Mutating an antibody Fv against an archaeal Roadblock/LAMTOR2 domain-containing protein

Target sequence: MIERGLQDIVALRGVASVLLVEEDGFVVYRTEPEDSDDTLTISKWLEMTRTVEAQATITLVMERGYVVLKPVARRTLMVSCERNVNLGAVRKVLDELDWAA

Starting antibody: VH: EVQLQESGPSLVKPSQTLSLTCSVTGDLVANANWSWIRKFPGNKLEYMGYINQYGTARYHPSLKSRISITRDTSKNQYYLQLNSVTTEDTATYYCASYKLDVWGAGTTVTVSS VL: DIVLTQSPATLSVTPGDSVSLSCRASQSVIFDLHWYQQKSHESPRLLIKYASIRDSGIPSRFSGSGSGTDFTLSINSVETEDFGMYFCQQTRSFPRTFGGGTKLEIK

A model of the two together, with the target as the first chain:
């Protein structure tokens, strides 16, 4: 269920990395680790999701890409995308999959 | 519609530097991550490294001391430089997208005196 | 480094046969395992990504299965165009690594 959703999202062209993190920042799943520590970045992204009510999906527009933060039950899915990604395709996969247990 | 094409010398002498260019059409080099892969005689494939959309590269640990991957966004190209080559660097070199769903045609480089 | 061991090294078949190619990882790659085809004088071609997802344009006779350390590429009813090399590759841990390949050849 959650594993299938992770497979479908990581497989999209232009998706560079995916993390699934718990409320406290514990990483349940991540794609190939970067060569730098991203603990502070994850904490910052989690804090951003807490400032938005109603379990909304947040899209961060970065200079050279996008980050999509999607609440999934008590976890947060963090999808880092290249600038050339089809965001519509990413959003469609995120919306079509049943992420709840 | 994204296409990659390698170019560079087919013959390099031992101890010299191997330099290859990947020309990209159908996408902007600045907007994605890009890979270099090589295939040795005997069908052994090695992932050499990638350059990310921020211009930062990551290298296979065994190559780290002598490899450089760079780019020129104004020419829409990215590059492989491999210093101090030996005959063991004889291979077909490929550029490819980060997820290896698009590959160049490959260029065979022989390292020989 | 994660070592991928492919078996068999060579598989001799007649067109129309169905085959399975094995890839085993030295440690769990979860589902971060991909399959490529390379024919003579061609570049590698991505077939299956993330264990079981066909890349765009790949015929439905190709399918992938498995998770963790044990993965299979299946080809139902091999066609003459399918002969060549098949490689698995993992992206779970850097450096990314490839298996040694399986040669699919005509009997």
């Amino acid at each position: 269920m959650i594993e299938r959703g992770l497979q479908d999202i990581v497989a999209l062209r232009g998706v560079a990395s995916v993390l699934l993190v718990e409320e406290d920042g514990f990483v349940v799943y991540r794609t190939e680790p970067e060569d730098s520590d991203d603990t502070l970045t994850i904490s910052k992204w989690l804090e951003m999701t807490r400032t938005v009510e109603a379990q909304a999906t947040i899209t961060l527009v970065m200079e050279r890409g996008y980050v999509v933060l999607k609440p999934v039950a008590r976890r947060t899915l963090m999808v880092s995308c290249e600038r050339n990604v089809n965001l519509g395709a990413v959003r469609k996969v995120l919306d079509e999959l049943d992420w709840a247990a | 519609e994204v296409q990659l094409q390698e170019s560079g010398p087919s013959l390099v002498k031992p101890s010299q530097t191997l330099s290859l260019t990947c020309s990209v059409t159908g996408d902007l080099v600045a907007n994605a991550n890009w890979s270099w892969i090589r295939k040795f005689p005997g069908n052994k494939l090695e992932y050499m490294g990638y350059i990310n959309q921020y211009g930062t590269a990551r290298y296979h640990p065994s190559l780290k001391s002598r490899i450089s991957i760079t780019r020129d966004t104004s020419k829409n190209q990215y590059y492989l430089q491999l210093n101090s080559v030996t005959t063991e660097d004889t291979a077909t070199y490929y550029c490819a997208s980060y997820k290896l769903d698009v590959w160049g045609a490959g260029t065979t480089v022989t390292v020989s005196s | 480094d994660i070592v991928l061991t492919q078996s068999p090294a060579t598989l001799s078949v007649t067109p129309g046969d169905s085959v399975s190619l094995s890839c085993r990882a030295s440690q769990s790659v979860i589902f971060d395992l991909h399959w490529y085809q390379q024919k003579s004088h061609e570049s590698p071609r991505l077939l299956i990504k993330y264990a079981s997802i066909r890349d765009s344009g790949i015929p439905s006779r190709f399918s992938g299965s498995g998770s963790g350390t044990d993965f299979t590429l299946s080809i139902n009813s091999v066609e003459t165009e399918d002969f060549g090399m098949y490689f698995c590759q993992q992206t779970r841990s850097f450096p990314r690594t490839f298996g040694g390949g399986t040669k699919l050849e005509i009997k």

The site included a target helix (E3 to A11), the following loop (L12 to V15), a strand carrying Y29, an acidic loop (E32 to D35), and loops around R64 and R83. The light chain mainly covered the helix and Y29, and the heavy chain the loops. Numbering is sequential along each chain, and residues without a heavy-chain or light-chain label belong to the target. Every structure and effect described here came from computer prediction, with nothing measured.

1. Heavy-chain A32L enlarged a CDR-H1 alanine that only grazed target E82 and N84. The mutation was predicted to boost binding and was kept. The leucine rested against E82, perhaps filling spare room, although nearby hydrogen bonds also rearranged.

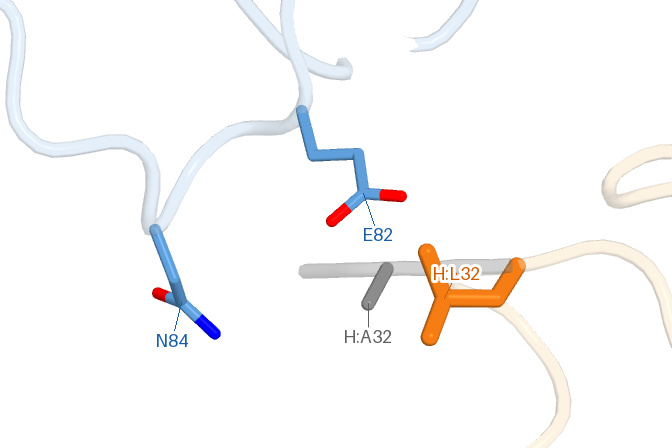
Heavy-chain A32L is shown near E82 and N84, with the old side chain gray, the new one orange and target residues blue. Here and below, any dashes link polar atoms that lie close in one sampled model; the text counts only contacts that most of the models share.

2. This mutant combined heavy-chain Q53I and Y98R with light-chain D32G. The original residues had, respectively, leaned on R64, hydrogen-bonded to E32 and hydrogen-bonded to Y29. Predicted affinity was far lower than for the best design so far. No reliable binding arrangement emerged, so the loss of those polar contacts was only a possible cause.

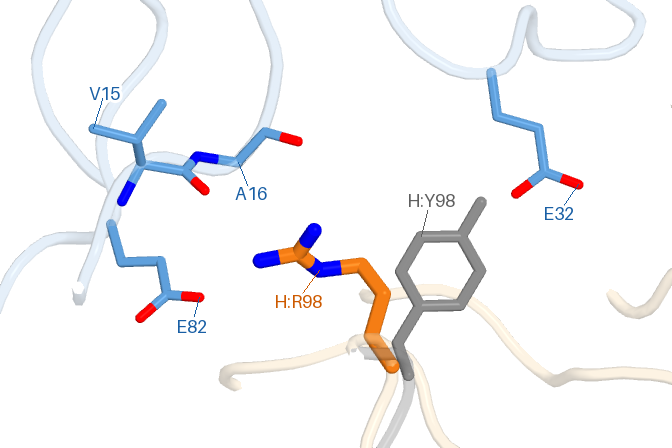
Heavy-chain Y98R is overlaid on the earlier design's pose, near target V15, A16, E32 and E82.

3. Heavy-chain N52Y replaced a CDR-H2 asparagine that scarcely reached E34. It was predicted to be harmful and was set aside. The tyrosine hydrogen-bonded to E34, but heavy-chain Y50 lost its own bond to that glutamate, suggesting that one contact had merely displaced another.

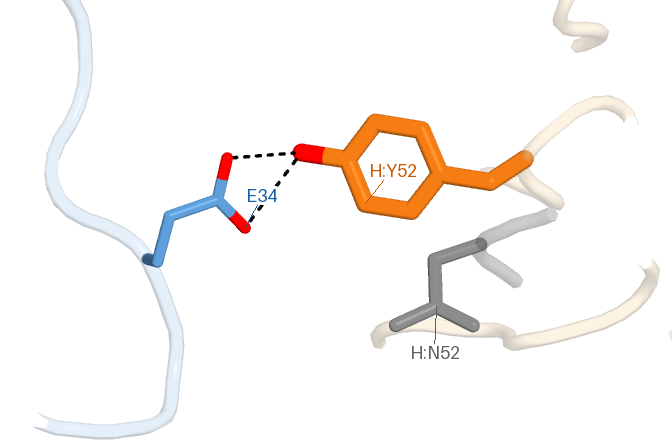
Heavy-chain N52Y is shown beside target E34.

4. Light-chain F31L altered a CDR-L1 phenylalanine nestled among E3, L6, Q7 and Y29. The mutation was predicted to diminish binding greatly, and the antibody could no longer be placed with confidence. Leucine, though hydrophobic, probably lacked the broad, flat surface needed to span helix and strand.

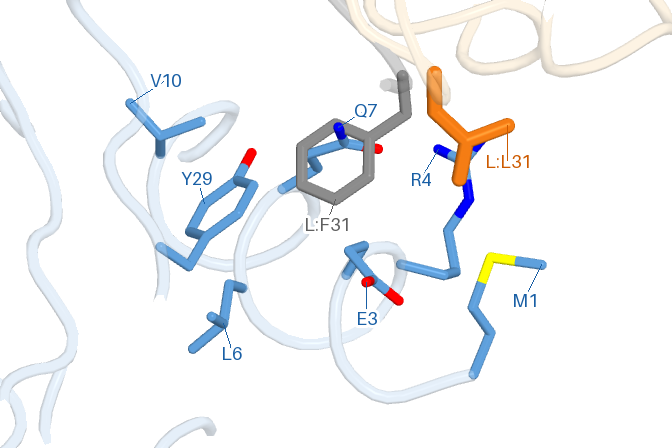
Light-chain F31L is shown among target residues including E3, L6, Q7 and Y29.

5. Heavy-chain L32E came with light-chain I30F and R96Y. The leucine had touched E82, the isoleucine had touched Y29, and the arginine had formed a salt bridge with target E32. Predicted affinity was lower. The phenylalanine reached E3 and L6 as well as Y29, but the new glutamate found no stable partner and the tyrosine only brushed P33. Losing the salt bridge and placing an acid near E82 may have outweighed the added packing.

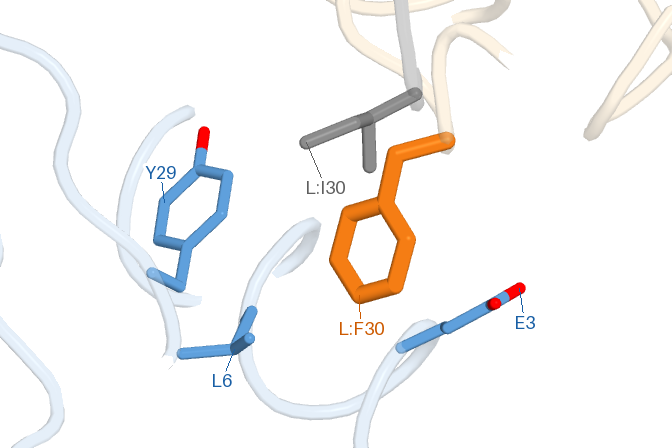
Light-chain I30F is shown with target E3, L6 and Y29.

6. Heavy-chain L32A, N52Y and K99Q changed the leucine against E82, the asparagine near E34 and a CDR-H3 lysine bonded to the V15 backbone. Together they were predicted to be helpful, and this mutant became the best design so far. The glutamine hydrogen-bonded to the backbone of L12 and V15, the tyrosine bonded to E34, and heavy-chain N31 regained its starting contacts with R83. Glutamine may have suited that backbone better than charged lysine, or the restored alanine may have let the tyrosine fit differently; neither effect was isolated.

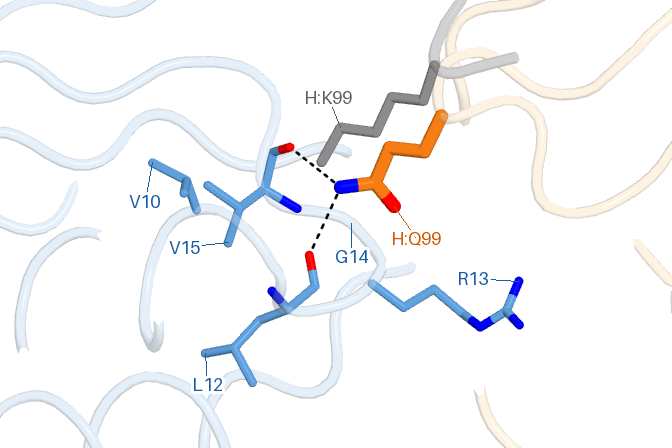
Heavy-chain K99Q is shown with target V10 and L12 to V15.

7. Heavy-chain Y54E replaced a CDR-H2 tyrosine that lay against R64 and hydrogen-bonded to it. Predicted affinity was higher, and the mutation was carried forward. The glutamate formed a salt bridge with R64 and touched E63, while heavy-chain Y52 and T56 also engaged R64. Pairing opposite charges probably helped settle the loop around this arginine.

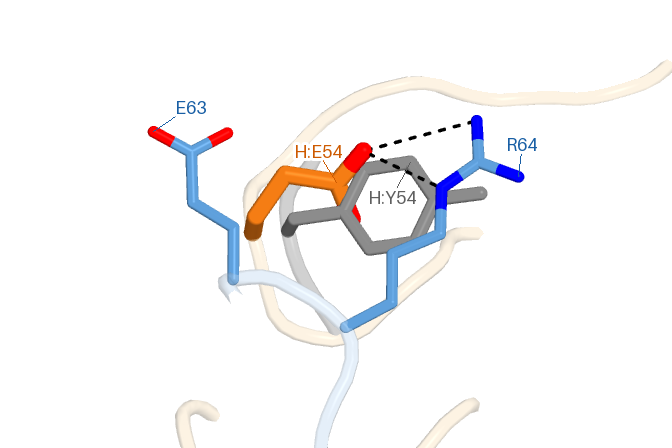
Heavy-chain Y54E is shown with target E63 and R64.

8. Heavy-chain Q99G was joined by light-chain F31I and I53Q. The glutamine had bonded to the backbone of L12, G14 and V15, the phenylalanine had spanned the helix and Y29, and the isoleucine had touched Q7 and A11. The set was predicted to be very harmful. Glycine made no lasting contact, and the new isoleucine missed L6 and Y29. A hydrogen bond from light-chain Q53 to D8 apparently could not compensate.

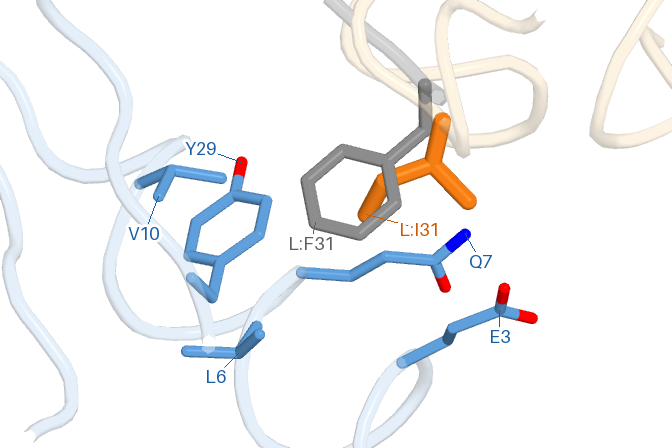
Light-chain F31I is shown with target E3, L6, Q7, V10 and Y29.

9. Heavy-chain T56V and Y98F and light-chain I53R changed residues that had contacted R64, A16 and the helix at Q7 and A11, respectively. Predicted affinity was essentially unchanged, and the mutations were not kept. Valine lost a hydrogen bond to R64, phenylalanine still met A16, and arginine added a salt bridge to D8 and a bond to the R4 backbone. Gains and losses may have cancelled.

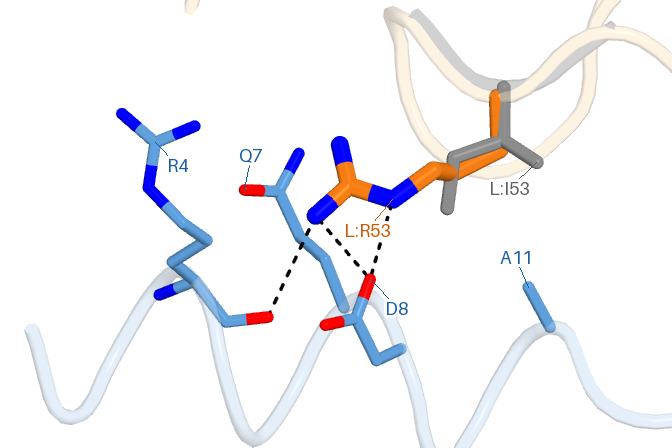
Light-chain I53R is shown with target R4, Q7, D8 and A11.

10. Heavy-chain D27N accompanied light-chain F31I and A51T. The aspartate had hydrogen-bonded to N84, the phenylalanine had sat between the helix and Y29, and the alanine had skimmed Q7. The combination was predicted to diminish binding sharply and gave no trustworthy complex. Removal of the aromatic ring was the leading suspect, given mutant 4.

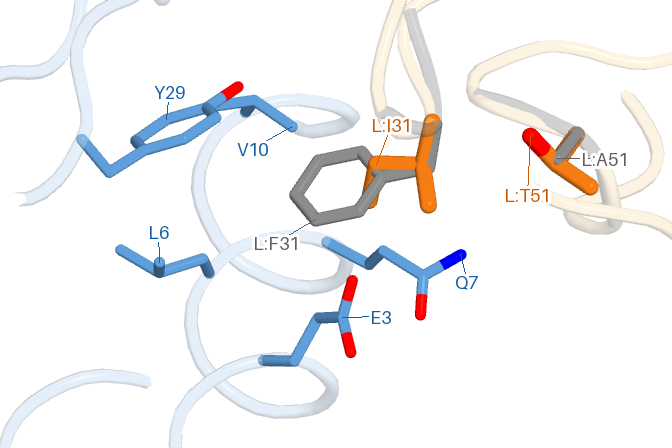
Light-chain F31I and A51T are overlaid on the earlier design's pose, near target E3, L6, Q7, V10 and Y29.

11. Light-chain A51I enlarged the CDR-L2 alanine at the fringe of Q7. It was predicted to be harmless but no improvement, and was not adopted. Isoleucine also made little contact, suggesting a peripheral position. Elsewhere, light-chain S52 lost its bond to Q7 and heavy-chain R58 gained a salt bridge with D35.

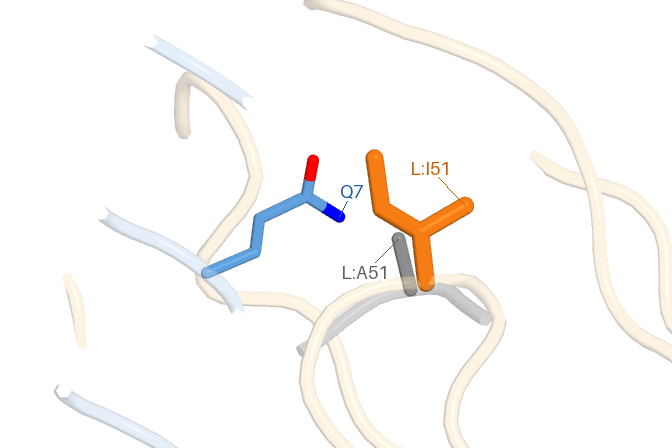
Light-chain A51I is shown beside target Q7.

12. Light-chain D32E lengthened a CDR-L1 aspartate that hydrogen-bonded to Y29. Predicted affinity stayed about level, so the best design so far stood. Glutamate preserved the bond, suggesting that either acid could reach the tyrosine's hydroxyl.

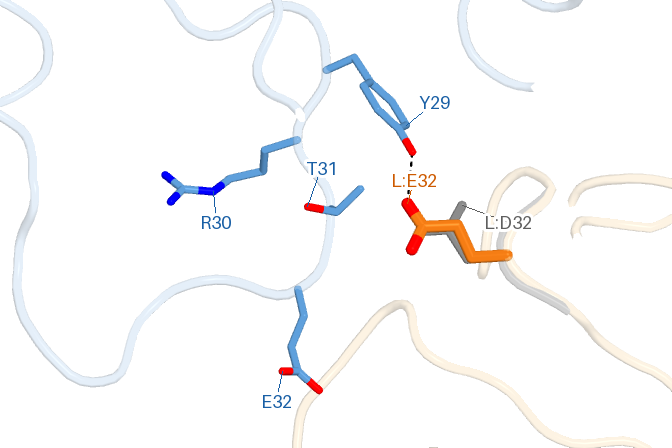
Light-chain D32E is shown with target Y29 to E32.

13. Heavy-chain A30Q and Q99L were combined with light-chain Y50I. The alanine's backbone had bonded to R83, the glutamine had held the L12 to V15 loop, and the tyrosine had covered V10 and A11. This mutant was predicted to diminish binding. The R83 bond and helix contacts survived, but leucine hardly reached V15. Its lack of side-chain hydrogen bonding was a plausible cause.

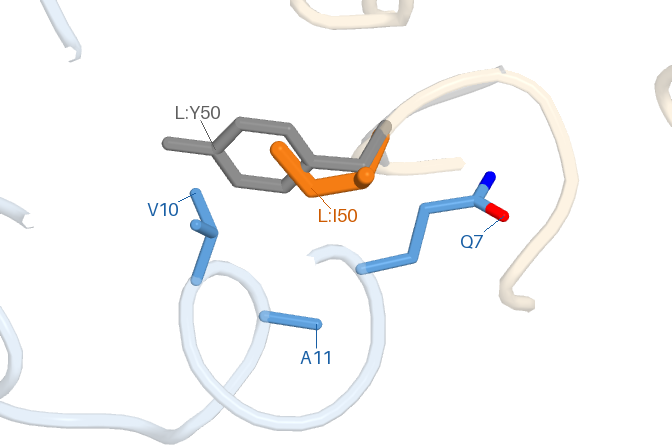
Light-chain Y50I is shown with target Q7, V10 and A11.

14. Heavy-chain Y50Q and Y52E and light-chain R96Y replaced tyrosines bonded to target E32 and E34 and the arginine paired with E32. Predicted affinity was much lower. Neither new heavy-chain residue held a contact, and the salt bridge gave way to a hydrogen bond. Adding negative charge while removing positive charge probably suited the acidic loop poorly.

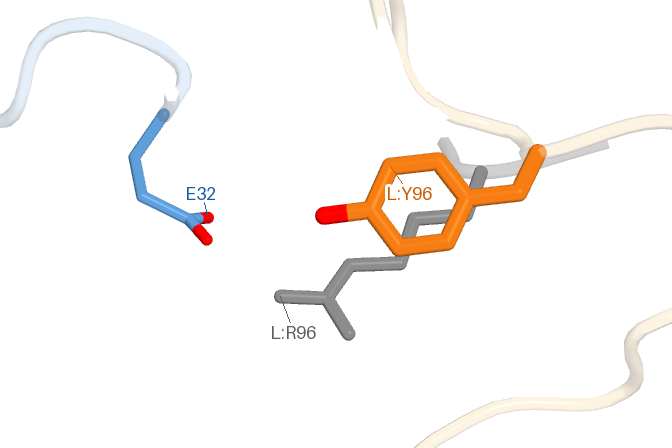
Light-chain R96Y is shown beside target E32.

15. Heavy-chain Q99E came with light-chain Y50E and R92K. The original residues had contacted the L12 to V15 backbone, the helix and the R30 backbone, respectively. The mutations were predicted to be severely harmful. Without a dependable pose, contacts could not explain this, although charged glutamate would have been unable to donate hydrogen bonds as glutamine could.

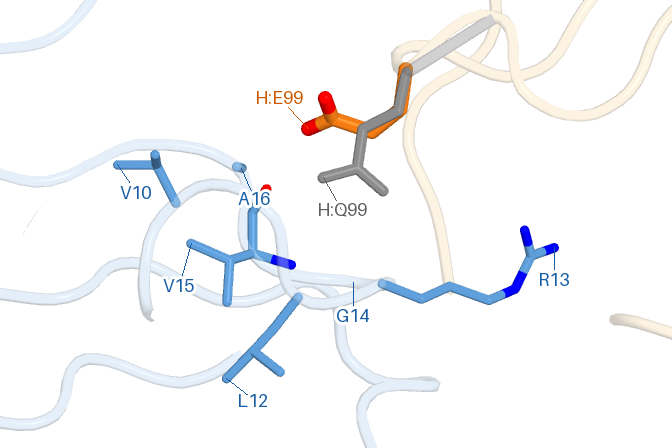
Heavy-chain Q99E is overlaid on the earlier design's pose, near target V10 and L12 to A16.

The best design overall was mutant 7, whose predicted affinity was far higher than the starting antibody's, with a confidently modelled interface. It carried heavy-chain N52Y, Y54E and K99Q, with heavy-chain position 32 back at alanine.

Final antibody: VH: EVQLQESGPSLVKPSQTLSLTCSVTGDLVANANWSWIRKFPGNKLEYMGYIYQEGTARYHPSLKSRISITRDTSKNQYYLQLNSVTTEDTATYYCASYQLDVWGAGTTVTVSS VL: DIVLTQSPATLSVTPGDSVSLSCRASQSVIFDLHWYQQKSHESPRLLIKYASIRDSGIPSRFSGSGSGTDFTLSINSVETEDFGMYFCQQTRSFPRTFGGGTKLEIK

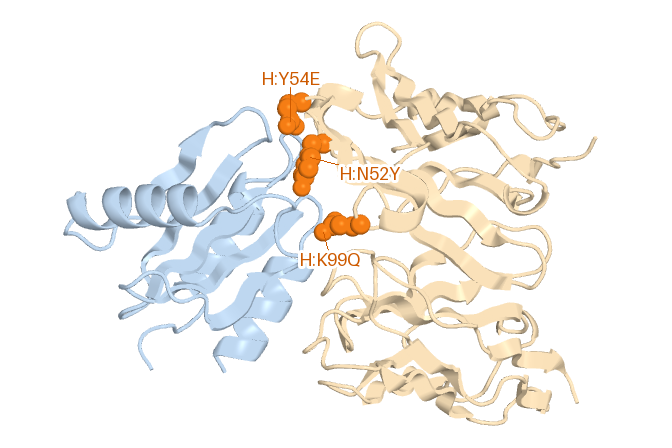
The final complex is shown with the target pale blue, the antibody pale orange and side chains that differ from the start as orange spheres.

For this target, the predictions favored an aromatic ring at light-chain 31, between the helix and Y29, and an acid at heavy-chain 54, facing R64. Single mutations supported both choices. Evidence from combined mutations pointed to glutamine at heavy-chain 99 for hydrogen bonding to the L12 to V15 backbone. At the acidic loop it favored arginine at light-chain 96 and tyrosines at heavy-chain 50 and 52, although the tyrosine at 52 was favored only alongside other changes.

Light-chain 32 accepted either acid, and light-chain 51 tolerated more bulk. The predictions argued against aliphatic replacements at light-chain 31, side chains unable to donate hydrogen bonds at heavy-chain 99, and a more negative surface opposite target E32 to D35.